Student: How does a nanobody grip a site that mixes exposed strand backbone, greasy side chains and charged loops? The target is a ChrR cupin-like domain protein from Gammaproteobacteria.

Target: MIIPFMKENIKWSKTPFSGVEFCWLSEKTENGRTAILKFDDHAELPLHNHPGWEQIYVLEGRLQINSEIYKTNDFALIEGKTDHSILALEPSKYITISQIEGVNIIE

Starting nanobody: EVQLVESGGGLVQAGGSLRLSCAASGSIKNPELMGWYRQAPGKQRVVVASILPEGLLIYSNSVKGRFTISRDNAKNTVYLQMNSLKPEDTAVYYCWLAINGDDDYWGQGTQVTVSS

The two are predicted to dock like this:
């Protein structure tokens, strides 16, 4: 069975973080869930962690994840409970596949 | 025009509990995101807890396990149950919500003061 999601059906949902929006591309399964994220210029997800893993594939732009810069076609695996932040150095988008199970903002 | 009204703040002793409520009034359709921020004296406003679409929860690590966010979609209301309060939780607490296709909406804030 193929469950399609066509790009014309993307509807951006806001997050608590200014300039960061997302859309779920799939339902939650035991194998994770897929979302696309977009960041306005210099939008940021602050330092946080989550219990589950996350895989990030950059579609466009430049994103700083902790101390490294990721560009189009770059990939990061973020293991569960790993502290990370994400800052867009220009307008950016990425796909994420994850089982994050909640988000803990680190003050 | 949408207005957010926070209630439930006040003065409480350390170890106590408060329940904040934020009700949306006016013409509002299915808020997508709801949450709570706080601003302690001399500090920036920071997220305390939020509910994303389909129930993903966000908490600040300083409140996780003590605070619980919930929502009642029928009443367009978000709640923050605050247990085991500490003096460090003293702040103005702001309700926030977003409606798809609209700007964000903020409440006027409610003071929470936790005495030792």

Tutor: It has to satisfy polar groups while covering nonpolar ones. All structures and binding changes here are computed, not measured. Numbering is sequential along each chain, and each variant is compared with the working design, the best so far.

Student: In the binder, E32 hydrogen-bonds to target S13, and D102's backbone to target K14. E32D+D102E: good idea or bad?

Tutor: Neither; predicted binding holds steady, so we keep the original. D32 loses its contact, while E102 retains the backbone bond, which needs no particular side chain.

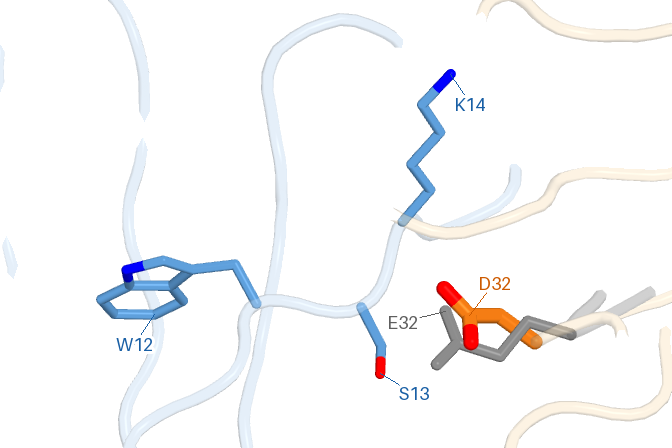
E32D near target W12, S13 and K14, with the old side chain gray, the new orange and the target blue. In every panel, a dashed line is a polar contact in that particular model; only those that persist from model to model count as bonds in the text.

Student: Binder L33, in CDR1, rests against target K14 and T15; P53, in CDR2, against F22. How does L33N+P53S change affinity?

Tutor: The prediction raises it, making this the working design. N33 hydrogen-bonds to target S13, and S53's backbone to W24. Serine has the backbone NH that proline lacks, which may help, though either mutation could be responsible.

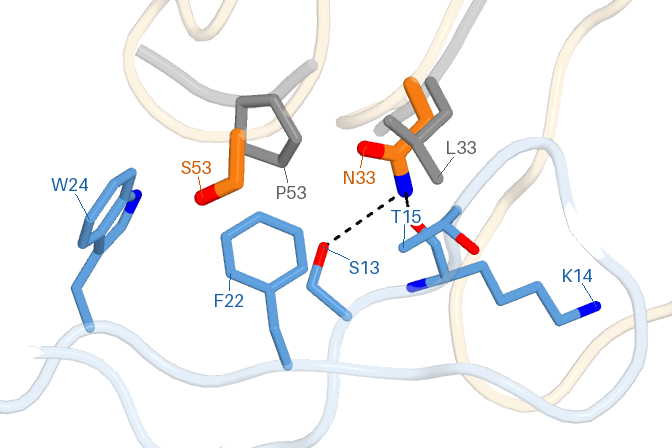
L33N+P53S with target S13, K14, T15, F22 and W24.

Student: Binder S50 grazes target P16, and N100 bonds to the backbone of W12 and K14. Should I expect a boost from S50D+N100G?

Tutor: No, expect a decline. G100 loses those bonds, and D50 presses a charge against target P16. Either could be costly.

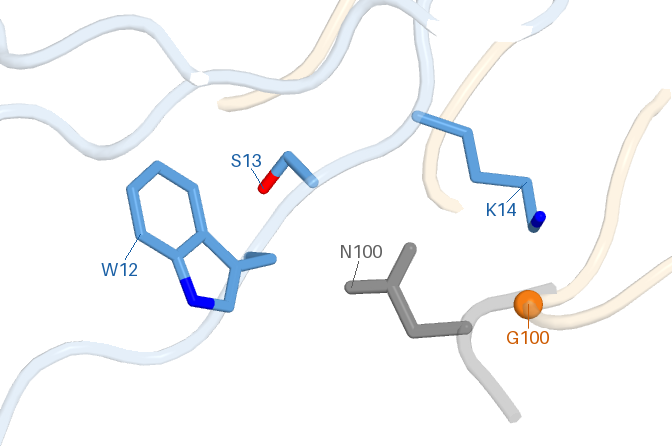
N100G near target W12, S13 and K14.

Student: Binder L56 touches target F22 and W24, while A98 and D102 meet K14. Is the interaction reinforced by L56F+A98V+D102N?

Tutor: Yes, likely reinforced; all three enter the working design. F56 spreads over target W24, E101, G102 and V103, and V98 stays against K14. N102 adds bonds to target E21 and W12's backbone. A broader ring and an amide that donates hydrogen bonds both plausibly help.

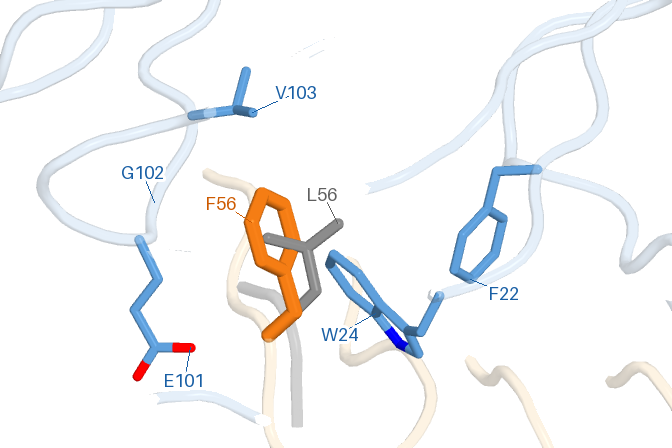
L56F among target F22, W24, E101, G102 and V103.

Student: Binder S53 hydrogen-bonds to target W24, which F56 covers. Could you tell me whether S53Y+F56A hurts?

Tutor: Yes, it likely hurts badly. Y53 bonds only through its backbone, and A56 hardly reaches the target, suggesting that the lost ring matters.

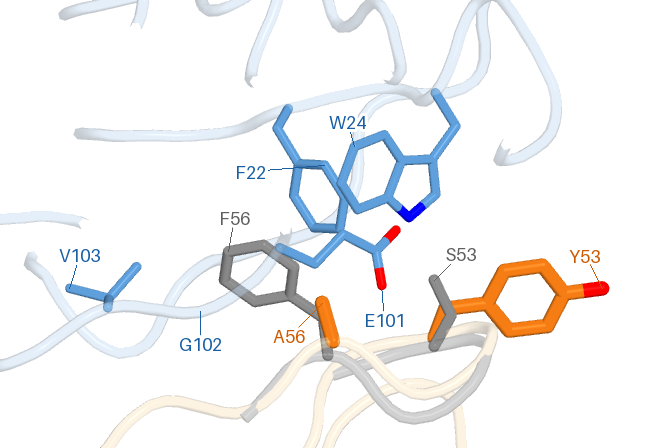
S53Y+F56A with target F22, W24, E101, G102 and V103.

Student: Binder N33 bonds to target S13 and K14's backbone; D104, in CDR3, forms a salt bridge with K14. Does N33T+D104Y lose affinity?

Tutor: Yes, a loss is predicted. T33 drops the bond to target S13. Y104 touches K14 and bonds to T15's backbone, but perhaps that cannot replace a charge pair.

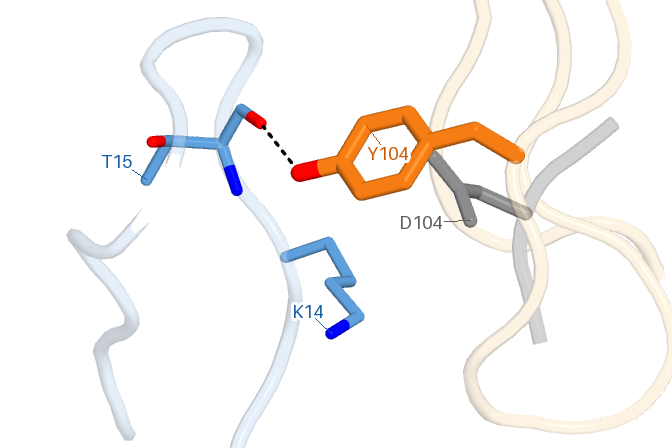
D104Y beside target K14 and T15.

Student: Binder S53 bonds to target W24, and L57 pairs backbones with V103. Is S53N+L57Y a good idea?

Tutor: Predicted binding is about level, so the working design stands. Both contacts survive, presumably because asparagine also hydrogen-bonds and backbone pairing tolerates a different side chain.

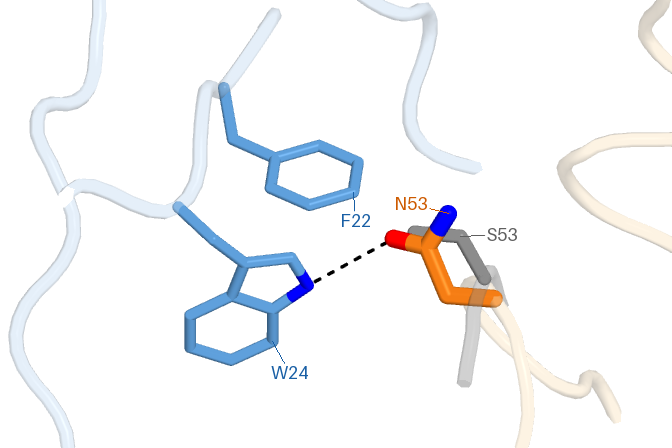
S53N near target F22 and W24.

Student: Binder W96 lies across target K14, T15 and P16; N102 bonds to W12, K14 and E21. What does W96V+N102Q do to affinity?

Tutor: It probably lowers it sharply. Q102 keeps those bonds, whereas V96 loses touch with the target. Losing tryptophan's broad surface is the likelier cause.

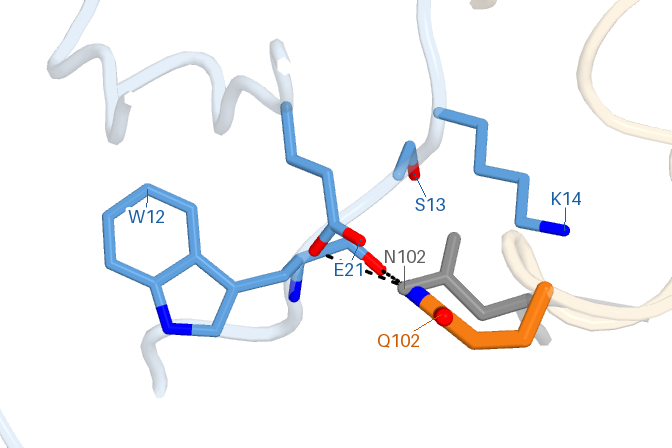
N102Q with target W12, S13, K14 and E21.

Student: Binder S50 sits against target P16, V98 against K14, and D104 pairs with that lysine. Should S50N+V98I+D104A boost binding?

Tutor: No, expect a steep decline. N50 and I98 keep their partners, but A104 contacts nothing. The missing salt bridge is a suspect, as is crowding by the larger residues.

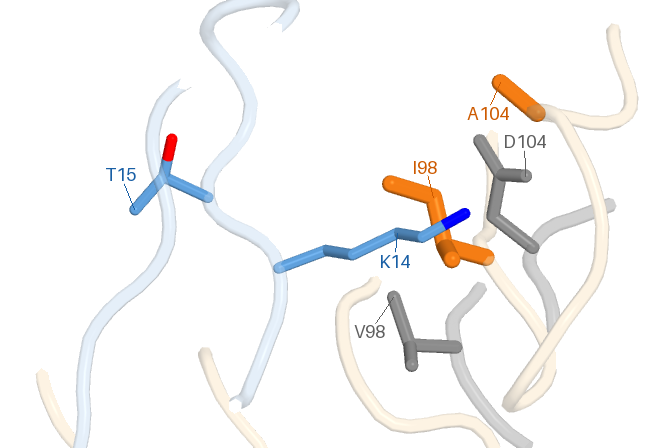
V98I+D104A near target K14 and T15.

Student: Binder Y59 pairs backbones with target V103 and I105, and N102 bonds to W12, K14 and E21. Does Y59N+N102P reinforce the interaction?

Tutor: No, it is likely left as is, and we keep the working design. N59 preserves the pairing. P102 retains only the backbone bond to target K14, so asparagine's extra bonds appear dispensable here.

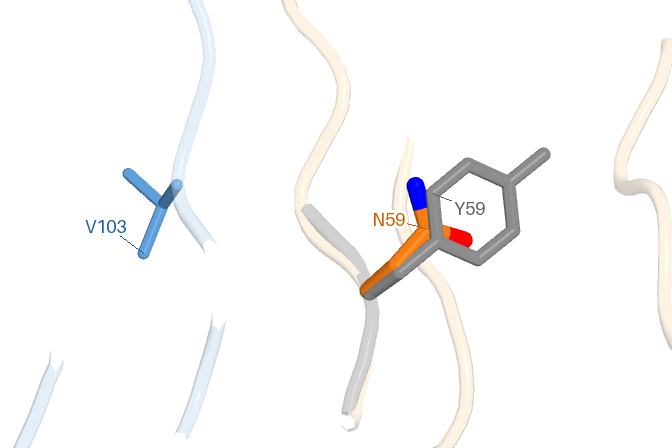
Y59N beside target V103.

Student: Binder L57 pairs with target V103, and N102 still has those three partners. Is L57E+N102S likely to hurt?

Tutor: Yes, the prediction is weaker binding. E57 keeps the pairing, and S102 only the bond to target K14. Proline lost the same bonds without apparent cost, so these contacts don't explain the drop.

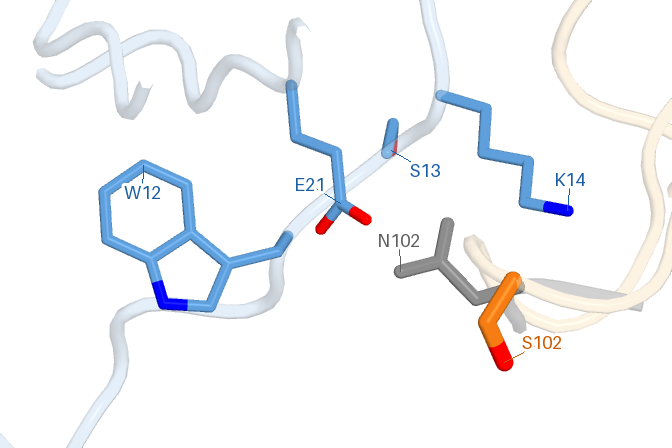
N102S with target W12, S13, K14 and E21.

Student: Binder Y59 runs along target V103 and I105, and W96 covers K14 through P16. Does Y59F+W96N lose affinity?

Tutor: Yes, a large predicted loss. F59 pairs as before, but N96 makes no lasting contact, and binder E32, N33 and Y37 lose hydrogen bonds. Tryptophan may anchor this whole patch.

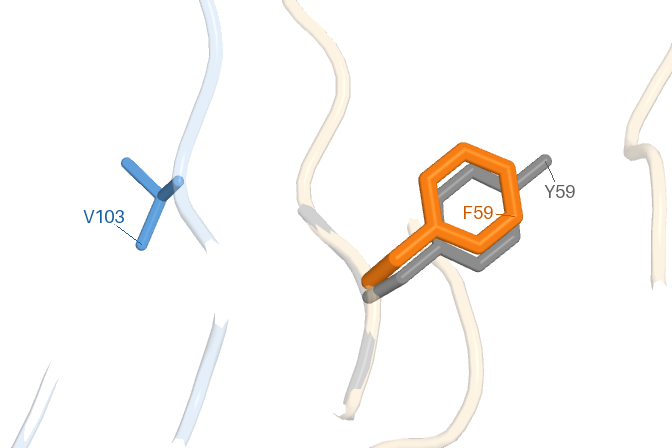
Y59F beside target V103.

Student: Binder F56 covers target W24 and E101 through V103; D104 bridges to K14. F56S+D104E: good or bad?

Tutor: Bad; predicted binding drops steeply. S56 only brushes the target, and E104 touches K14 without a salt bridge. The right charge apparently needs the right geometry too, though the missing ring could explain the loss.

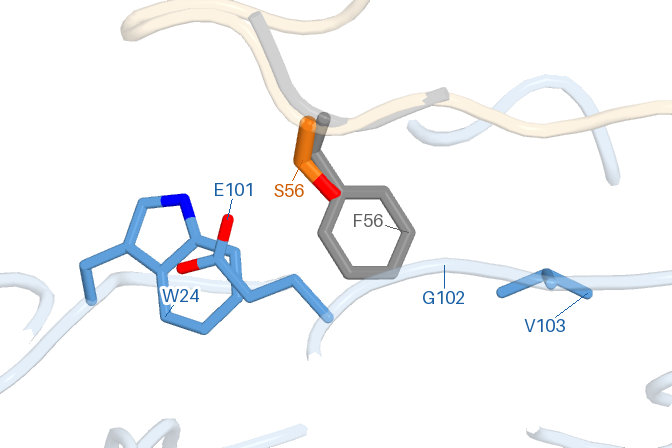
F56S with target W24, E101, G102 and V103.

Student: Binder M34 has no stable target contact, and E54 forms a salt bridge with target R33. How does M34A+E54G change affinity?

Tutor: It probably raises it, and this becomes the working design. A34 stays off the target, while G54 merely skims R33 and E101. The contacts don't explain the gain. Glycine might relax CDR2, or remove the repulsion from target E27 present in the starting design.

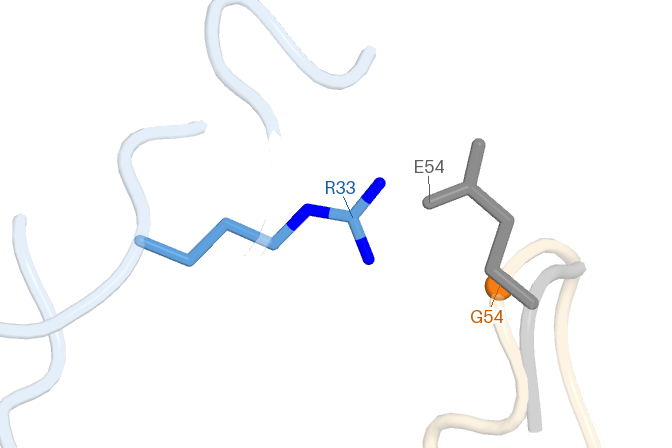
E54G near target R33.

Student: Binder S50 touches target P16, and I58 nestles among P16, F17, V103 and I105. Should I expect a boost from S50R+I58T?

Tutor: No, expect a severe decline, with no reliable bound arrangement to inspect. A bulky charge and a smaller, polar side chain both seem ill suited to this greasy patch.

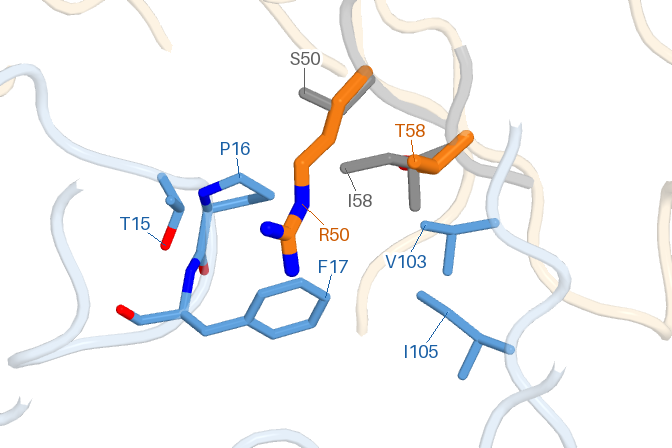
S50R+I58T laid onto the earlier design's pose, with target T15, P16, F17, V103 and I105.

Student: Binder S53 bonds to target W24 through side chain and backbone; V98 just reaches K14. Is binding reinforced by S53D+V98E?

Tutor: No, likely much undermined. D53 keeps only the backbone bond. E98 touches target S13 and bonds to K14's backbone without forming a salt bridge, while binder N33 and N102 lose bonds. The acid may disturb its neighbors.

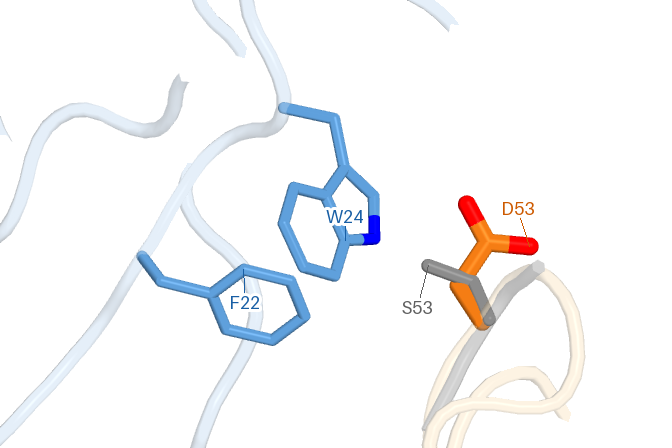
S53D near target F22 and W24.

Student: Binder E32 grazes target S13, and N33 bonds to S13 and K14's backbone. Would E32R+N33P hurt?

Tutor: Yes, it likely hurts greatly. R32 finds no partner and P33 scarcely makes contact. Proline cannot donate hydrogen bonds, which may account for the loss.

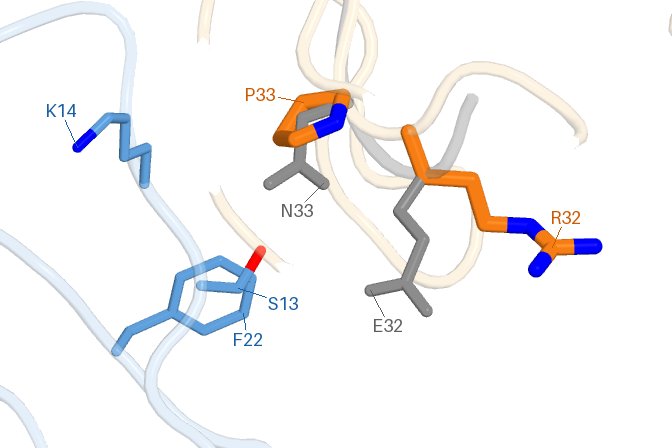
E32R+N33P with target S13, K14 and F22.

Student: Which design comes out best?

Tutor: The one carrying L33N+M34A+P53S+E54G+L56F+A98V+D102N. Its modelled interface is confident, and its predicted binding far exceeds the starting nanobody's.

Final sequence: EVQLVESGGGLVQAGGSLRLSCAASGSIKNPENAGWYRQAPGKQRVVVASILSGGFLIYSNSVKGRFTISRDNAKNTVYLQMNSLKPEDTAVYYCWLVINGNDDYWGQGTQVTVSS

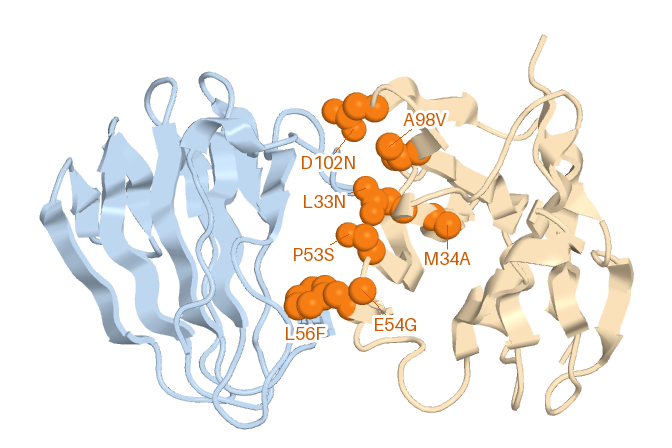
The final complex, target pale blue and binder pale orange, with mutated side chains as orange spheres.

Student: So what does this target want?

Tutor: Mutations came in groups, so individual roles are inferred. Along the target loop from W12 to F17, the predictions favor binder W96 for broad packing, N33 for hydrogen bonds and D104 to pair with target K14.

Around target W24, they favor an aromatic at binder 56 and a small, neutral hydrogen-bonder at 53, with glycine beside it at 54. Hydrophobic binder I58 and small S50 suit the patch around target P16. Binder 57, 59 and 61 pair backbones with target V103 and I105, with some side-chain freedom at 57 and 59, while binder S60 and S62 bond to target E107.

The predictions discourage shrinking binder 56 or 96, replacing N33 or D104, and introducing charge at 50, 53 or 98.